# Design review: an antibody Fv against an HMA domain-containing protein

Target, HMA domain-containing protein: MYEFNIQNMTCGHCKGTVEKAIKAADPAAVATVDLASKSATVETTLDPAIIGKAIQDAGYPVSYTTR

Starting Fv, numbered sequentially along each chain: VH: QVQLVQSGAEVKKPGSSVKVSCKASGYTFTDYYIHWVRQAPGQGLEWIGWIYPRINVEEYNEKFKGKATITADESTNTAYMELSSLRSEDTAVYYCARPYGYSPIDYWGQGTLVTVSS VL: DIQMTQSPSTLSASVGDRVTITCRSSQSLRVTEDLNLLEWYQQKPGKAPKLLIYKASNLESGVPARFSGSGSGTEFTLTISSLQPDDFATYYCFQDKESPSTFGQGTKVEVK

The two are predicted to dock like this:
């Protein structure tokens, strides 16, 4: 389980974009995207860098940590 | 200056389709969402959906799935909305708009009247 | 879906009046203590909407200071402190917290 910290995610359409980006990168992932903390908690079997790149490519600066 | 210039008014028959254009200028087209909003005569505003050209994803109000198709062309900095199987209740002014996250720059197109009559 | 209900639907007022329009959402628009994802728009006949207020209380650049927004959670208010001739219009609240994004039904402010 990984926590992604996502800059500039301040609105519903921003959250929706991040959700779509995570799902496209890993259809099997379980993700909770939270506007209040500007974060996503993602359960994935993939390298978290793959999820991070998808969010970054969507234009949202991102970092992650292991939870 | 940021501008959104929409295609002209259309008069259509029931059962046909229409494609409304929204040409953007004065900013980096792929960095911003484009929303589509409609307003039937004498009625309020209704959100149709958005497109994010950067990664070519869109989201629709469920009410308009199957009716509206939103696309973007990066080579011409133009967003499009196609309405299919037109009915008289699709008569409205259709707007494109560029809302921006925590730094709200509010730009709207001038609107496109689509009239559907027999 | 988050439903947005404005009151009143129509308001008759005179130049110089203090005008108050309310918007109630069916779910909270509050994201953090200081962040509510609620906008106010002004629309005049035949023209596109114009943004007045964002994040419930922030005045958009170029909007006259007589406009203000307040509220949090599920209840929000747009206030015009002293109505001017240019302010006769229809006003809409709007949320972009959850899809589908939704407008209130509008409040028409008309000359008394």
């Amino acid at each position: 389980m990984y926590e992604f910290n996502i800059q500039n995610m301040t609105c519903g359409h921003c959250k929706g974009t991040v959700e779509k980006a995570i799902k496209a990168a890993d259809p099997a992932a379980v993700a909770t995207v939270d506007l209040a903390s500007k974060s996503a908690t993602v359960e994935t079997t993939l390298d978290p860098a793959i999820i991070g790149k998808a969010i970054q490519d969507a234009g949202y600066p991102v970092s992650y940590t292991t939870r | 200056q940021v501008q959104l210039v929409q295609s002209g008014a259309e008069v259509k028959k029931p059962g046909s389709s229409v494609k409304v254009s929204c040409k953007a200028s004065g900013y980096t087209f792929t960095d911003y969402y484009i929303h589509w909003v409609r307003q039937a005569p004498g009625q309020g505003l209704e959100w149709i959906g958005w497109i994010y050209p950067r990664i070519n994803v869109e989201e629709y109000n469920e009410k308009f799935k199957g009716k509206a198709t939103i696309t973007a062309d990066e080579s011409t900095n133009t967003a499009y909305m196609e309405l299919s199987s037109l009915r008289s209740e699709d008569t409205a002014v259709y707007y494109c708009a560029r809302p921006y996250g925590y730094s709200p720059i509010d730009y709207w197109g001038q609107g496109t009247l689509v009239t559907v009559s027999s | 879906d988050i439903q947005m209900t404005q009151s009143p639907s129509t308001l008759s007022a005179s130049v110089g009046d203090r005008v108050t329009i309310t918007c109630r959402s069916s779910q909270s628009l509050r994201v953090t203590e200081d962040l509510n994802l609620l906008e106010w728009y002004q629309q005049k006949p035949g023209k596109a909407p114009k943004l007045l207020i964002y994040k419930a209380s922030n005045l958009e650049s170029g909007v006259p200071a007589r406009f203000s927004g307040s509220g949090s959670g599920t209840e929000f208010t747009l206030t015009i402190s002293s109505l001017q001739p240019d302010d006769f219009a229809t006003y809409y609240c709007f949320q972009d917290k959850e899809s589908p994004s939704t407008f209130g039904q509008g409040t028409k402010v008309e000359v008394k």

All structures and binding changes here were predicted by computation, and none was measured in the lab.

## CDR-H1 and CDR-H2

The first edit was heavy-chain Y33->F. The tyrosine packed against target H13 and T17 and hydrogen-bonded to T17, Y60 and the H13 backbone. In this variant, predicted recognition of the target was poorer than in the starting design. Phenylalanine kept the packing but lost the hydrogen bonds, suggesting that the hydroxyl mattered.

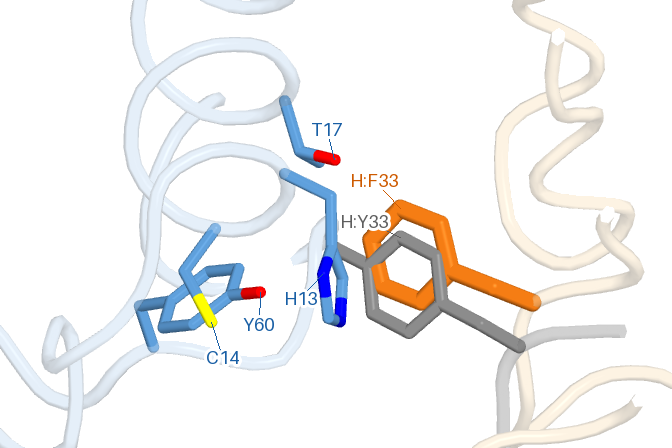
Heavy-chain Y33->F beside target H13, T17 and Y60, with the old side chain gray, the new one orange and target residues blue. Here and below, any dashes link polar atoms that lie close in one sampled model; the text follows the consensus of the predictions, so the two can differ.

Heavy-chain Y33->D replaced the same ring and hydroxyl with a short acid. The target was predicted to find this variant a much looser partner. No reliable binding arrangement emerged. Aspartate probably could neither cover target H13 nor reach the tyrosine's hydrogen-bond partners.

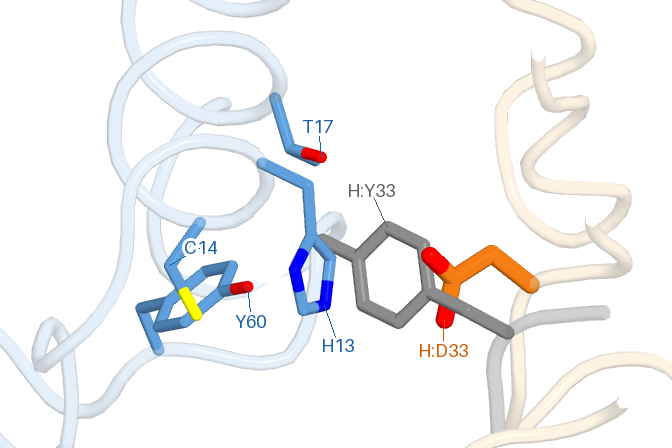
Heavy-chain Y33->D near target H13, T17 and Y60.

Heavy-chain V57->S changed a valine that rested against target K20. When it was introduced, predicted binding declined. Serine only grazed K20. Lysine has a long hydrocarbon stem beneath its charge, which valine probably covered better than a small polar group could.

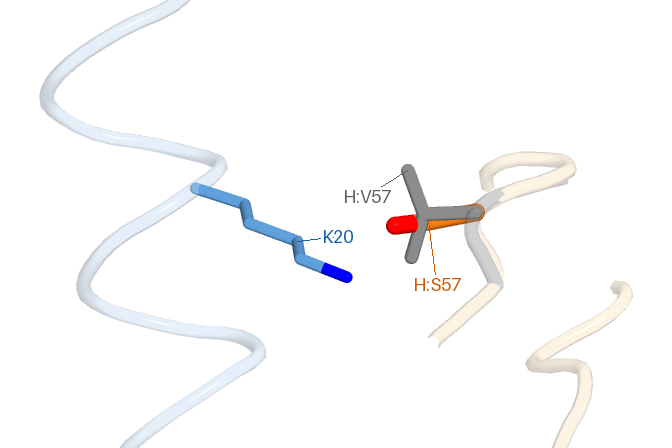
Heavy-chain V57->S beside target K20.

Heavy-chain I55->M altered the residue lying against target A58. The variant was predicted to bind worse. Methionine kept A58 and also reached target A21, so the contacts did not explain the loss, although its greater flexibility may have carried a cost.

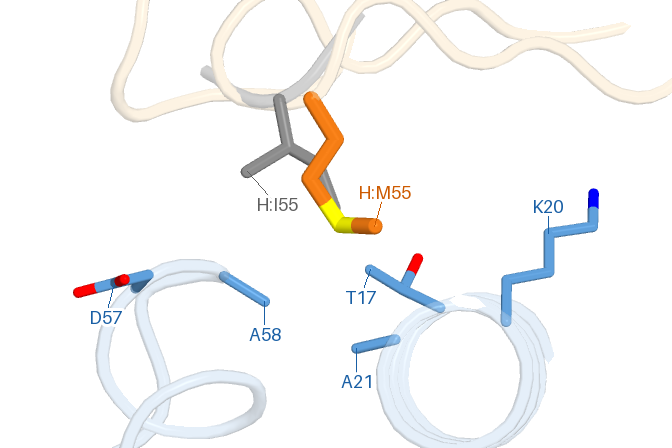
Heavy-chain I55->M near target A21 and A58.

## CDR-L1 and heavy-chain position 55

Light-chain V31->W + T32->M enlarged two neighbors: the valine touched target L35 and A36, and the threonine touched A36. Predicted recognition was far poorer than in the starting design, and the complex could not be modelled with confidence. The added bulk may have crowded this target loop, but neither edit could be blamed individually.

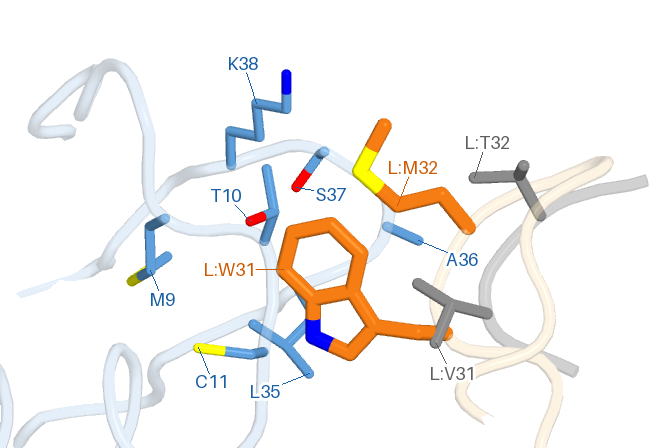
Light-chain V31->W + T32->M, laid onto the earlier design's pose, near target L35 and A36.

Heavy-chain I55->L exchanged the isoleucine on target A58 for its isomer. The target was expected to find this a looser partner, so the starting design remained the best design so far. Leucine still touched A58, leaving no obvious explanation. Isoleucine branches closer to the backbone, and that shape may have fitted better.

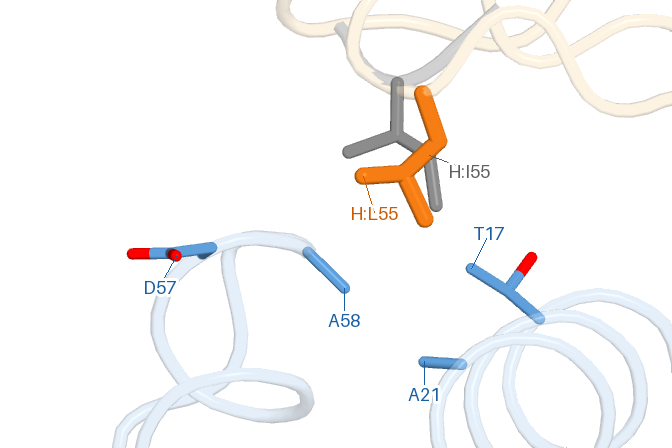
Heavy-chain I55->L beside target A58.

## Target H13 and the neighboring helical surface

Heavy-chain Y33->L + P99->R combined a change to the tyrosine contacting target H13, T17 and Y60 with one to a CDR-H3 proline that had no consistent target contact. Predicted binding improved, and both edits were carried forward.

Leucine retained only the packing on H13, while arginine both packed against H13 and hydrogen-bonded to it. Heavy-chain G101 gained a backbone hydrogen bond to H13, and heavy-chain W50 and I55 reached target T17 and A21, respectively. Heavy-chain R54 lost target G59. Fuller engagement of the histidine was a plausible cause, though this variant alone could not separate the edits.

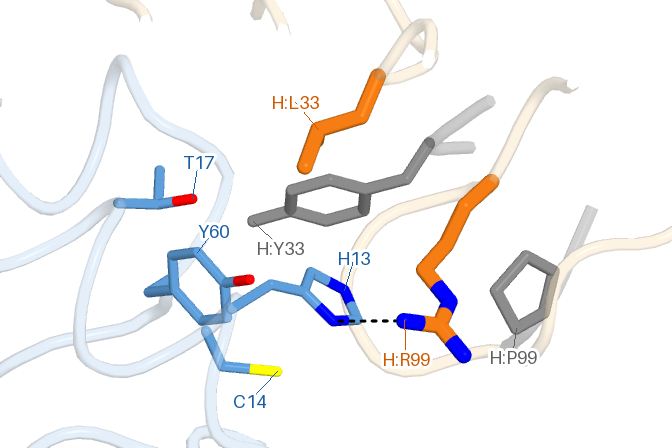
Heavy-chain Y33->L + P99->R around target H13, T17 and Y60.

Heavy-chain I55->W enlarged a residue that now touched target A21 and A58. The variant was predicted to bind far worse than the best design so far. Tryptophan lay against target A21, A24 and A54 but left A58. Other heavy-chain contacts appeared around target D57 and G59, while heavy-chain W50 lost target H13. The large ring seemed to shift the interface, again suggesting that this spot suited isoleucine's compact shape.

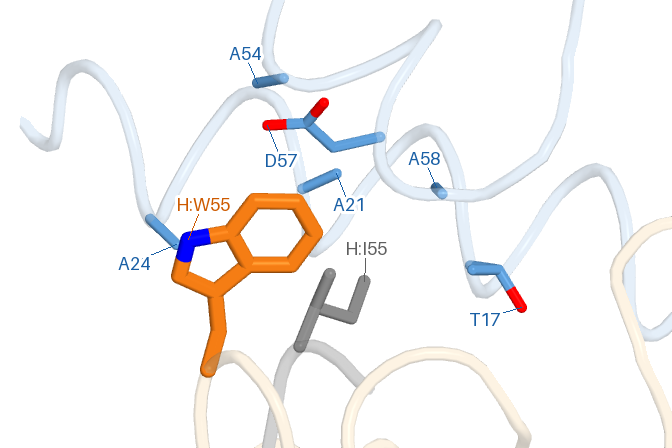
Heavy-chain I55->W among target A21, A24, A54 and A58.

Heavy-chain L33->Y put tyrosine back in place of the leucine that touched only target H13. Predicted recognition improved over the best design so far, and the edit was kept. The hydrogen bonds to target T17 and Y60 returned, apparently outweighing lost packing on target T10, G16 and A21. This design differed from the start only by heavy-chain P99->R, so that edit was favorable on its own.

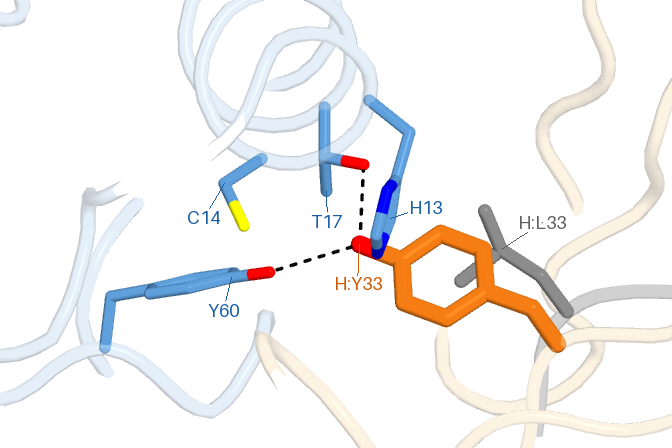
Heavy-chain L33->Y beside target H13, T17 and Y60.

## The light-chain loops

Light-chain L37->F changed a leucine that sat against target T10 and C11. With it, the target was predicted to find the Fv a much looser partner. Phenylalanine kept both contacts and added target L35, but light-chain D96 lost its hydrogen bond to the target H13 backbone. The ring may have disturbed the fit at the start of that helix.

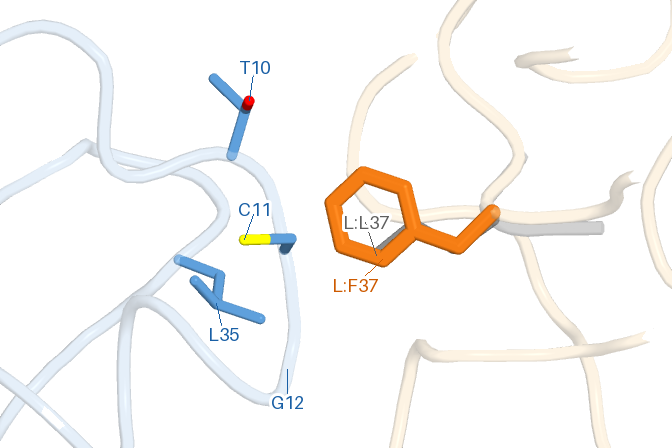
Light-chain L37->F near target T10, C11 and L35.

Light-chain K97->Y replaced a lysine that only brushed target G12 and L35. Predicted binding held steady, and the edit was not kept. Tyrosine was equally marginal, although light-chain L35 gained contact with target T10. The position probably lay too far toward the rim for either side chain to contribute much.

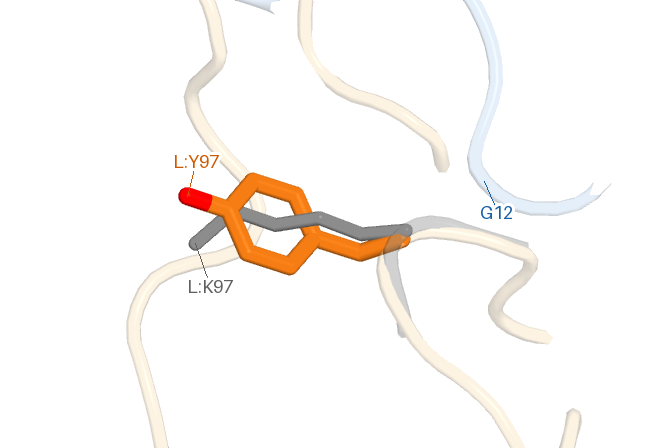
Light-chain K97->Y near target G12.

## Around target H13, K20 and N8

Heavy-chain Y33->L + R99->Q changed two residues packed against target H13, the tyrosine also hydrogen-bonding to T17 and Y60. The variant was predicted to bind about as well as the best design so far and was not adopted.

Leucine again lacked the hydrogen bonds, but glutamine packed against H13 and hydrogen-bonded to it. Packing elsewhere shifted, adding target G16 and A21 while losing contacts on H13 and A58. Since leucine had trailed tyrosine when paired with arginine, glutamine may have compensated for it. A positive charge at heavy-chain position 99 therefore seemed dispensable.

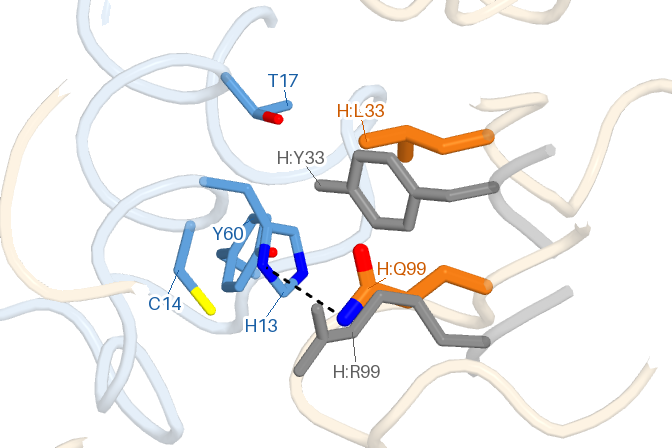
Heavy-chain Y33->L + R99->Q around target H13, T17 and Y60.

Heavy-chain E59->L removed an acid that lay against target K20. Predicted recognition was poorer than in the best design so far. Leucine still touched K20, but heavy-chain W50 lost that lysine and picked up target G16. Both this shift and the loss of a negative charge beside the lysine could have contributed.

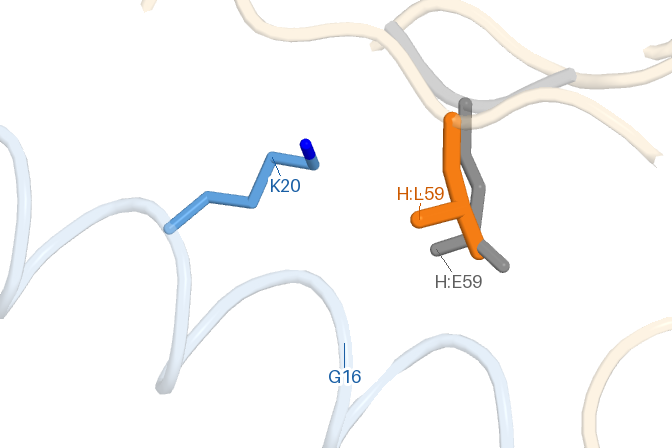
Heavy-chain E59->L near target G16 and K20.

Heavy-chain W50->F + light-chain D96->E altered both chains. The tryptophan packed against target H13 and K20. The aspartate packed against H13, hydrogen-bonded to its side chain and backbone, and made a backbone-to-backbone bond with target G12. The target was expected to find this variant a looser partner.

Phenylalanine kept only H13, and glutamate kept only the G12 bond. Heavy-chain E59 traded its packing on K20 for a salt bridge, while heavy-chain E58 lost a backbone hydrogen bond to K20. The smaller ring and the longer acid may each have fitted less well, but their effects were not separated.

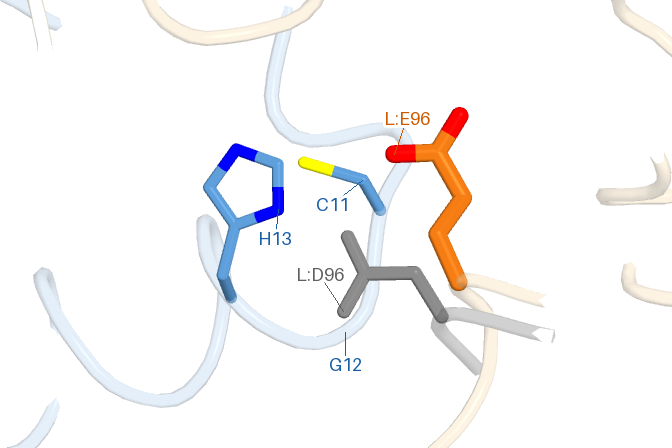
Light-chain D96->E beside target C11, G12 and H13.

Heavy-chain V57->D + Y102->F changed the valine on target K20 and a tyrosine that touched target N8. Predicted binding declined sharply, and no dependable model of the complex was obtained. Aspartate, like serine earlier, may have been a poor cover for the lysine's stem despite its complementary charge. The missing tyrosine hydroxyl could also have been responsible.

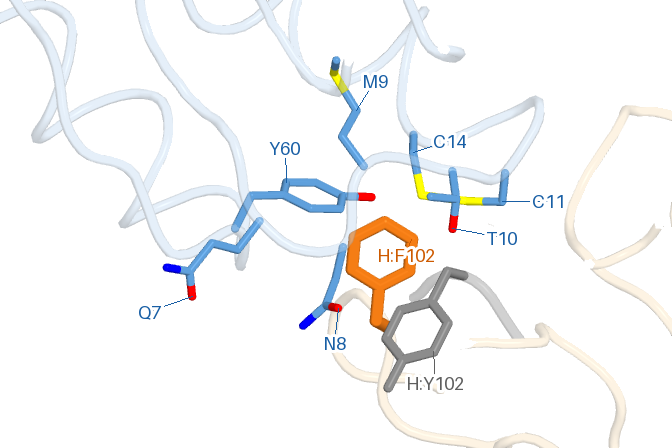
Heavy-chain Y102->F near target N8 and T10.

## Target D57 to Y60 and nearby residues

Heavy-chain R54->V shortened an arginine that hydrogen-bonded to the target D57 backbone and packed against A58 and G59. The variant was predicted to bind about equally, and arginine was retained. Valine made only glancing contact with D57. The arginine's contacts apparently contributed little, perhaps because they barely repaid the cost of ordering a long side chain.

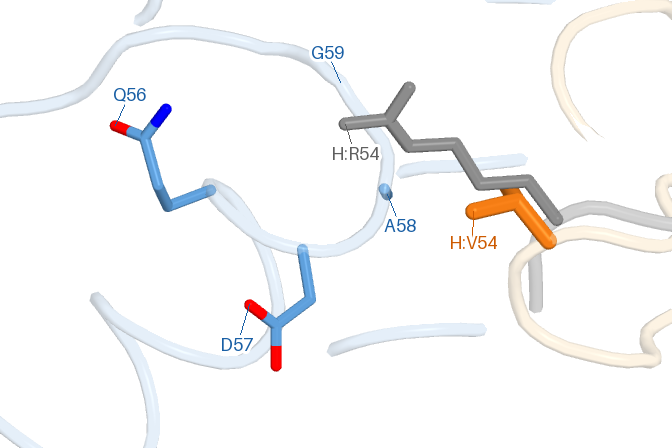
Heavy-chain R54->V near target D57, A58 and G59.

Heavy-chain G101->L added a side chain where the only contact had been a backbone hydrogen bond to target H13. Predicted recognition improved over the best design so far, and the edit was carried forward. Leucine preserved that bond and packed against target G59 and Y60. It probably covered unused nonpolar surface without displacing its neighbors.

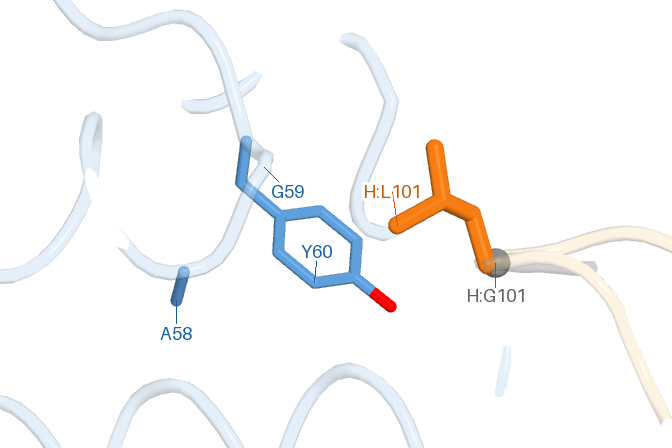
Heavy-chain G101->L beside target G59 and Y60.

Heavy-chain Y33->N placed a small amide where tyrosine packed against target H13 and hydrogen-bonded to T17 and Y60. The target was predicted to find this a looser partner, and tyrosine stayed. Asparagine hardly reached H13 or T17, although heavy-chain W50 gained contact with T17. Hydrogen-bonding ability was apparently insufficient without the ring's reach.

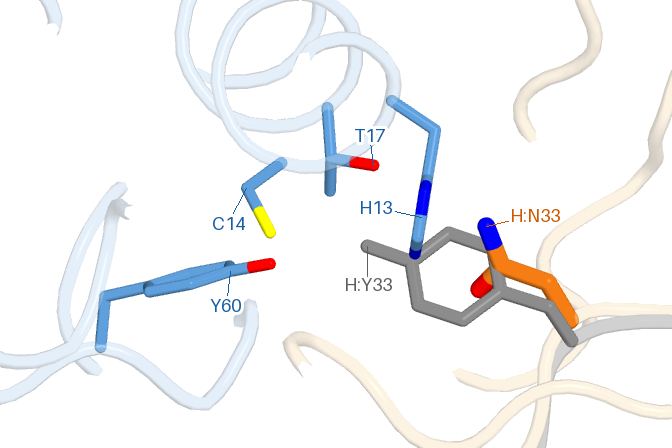
Heavy-chain Y33->N near target H13, T17 and Y60.

## The resulting interface

The best design overall carried heavy-chain P99->R + G101->L. It had a confidently modelled interface and was predicted to bind far better than the start.

Final Fv: VH: QVQLVQSGAEVKKPGSSVKVSCKASGYTFTDYYIHWVRQAPGQGLEWIGWIYPRINVEEYNEKFKGKATITADESTNTAYMELSSLRSEDTAVYYCARRYLYSPIDYWGQGTLVTVSS VL: DIQMTQSPSTLSASVGDRVTITCRSSQSLRVTEDLNLLEWYQQKPGKAPKLLIYKASNLESGVPARFSGSGSGTEFTLTISSLQPDDFATYYCFQDKESPSTFGQGTKVEVK

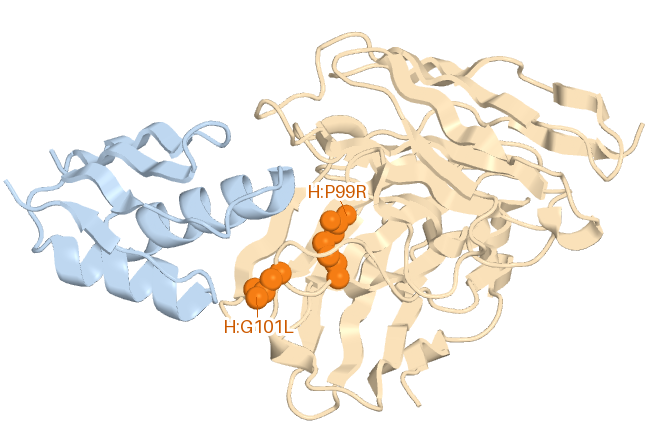
The whole final complex, with the target pale blue, the binder pale orange and side chains that differ from the start as orange spheres.

The predictions favored surrounding target H13 with both packing and hydrogen bonds. Tyrosine was preferred at heavy-chain 33, where it also reached target T17 and Y60. Heavy-chain 99 suited a long polar side chain: arginine, or glutamine when paired with leucine at 33. Leucine at heavy-chain 101 added packing on target G59 and Y60. Heavy-chain W50 and light-chain D96 completed the H13 contacts, though they were only tested together.

Around target K20, the predictions favored nonpolar valine at heavy-chain 57 with acidic E59 nearby. Target A58 preferred isoleucine at heavy-chain 55 over every alternative tried. Heavy-chain 54 and light-chain 97 each tolerated a very different residue.

The predictions argued against short polar residues at heavy-chain 33 and 57, and against large rings at heavy-chain 55 or light-chain 37. Enlarging light-chain 31 and 32 together was also disfavored. Added bulk was predicted to help at CDR-H3 positions whose side chains had made no steady contact, and to hurt where a compact residue already lay against the target.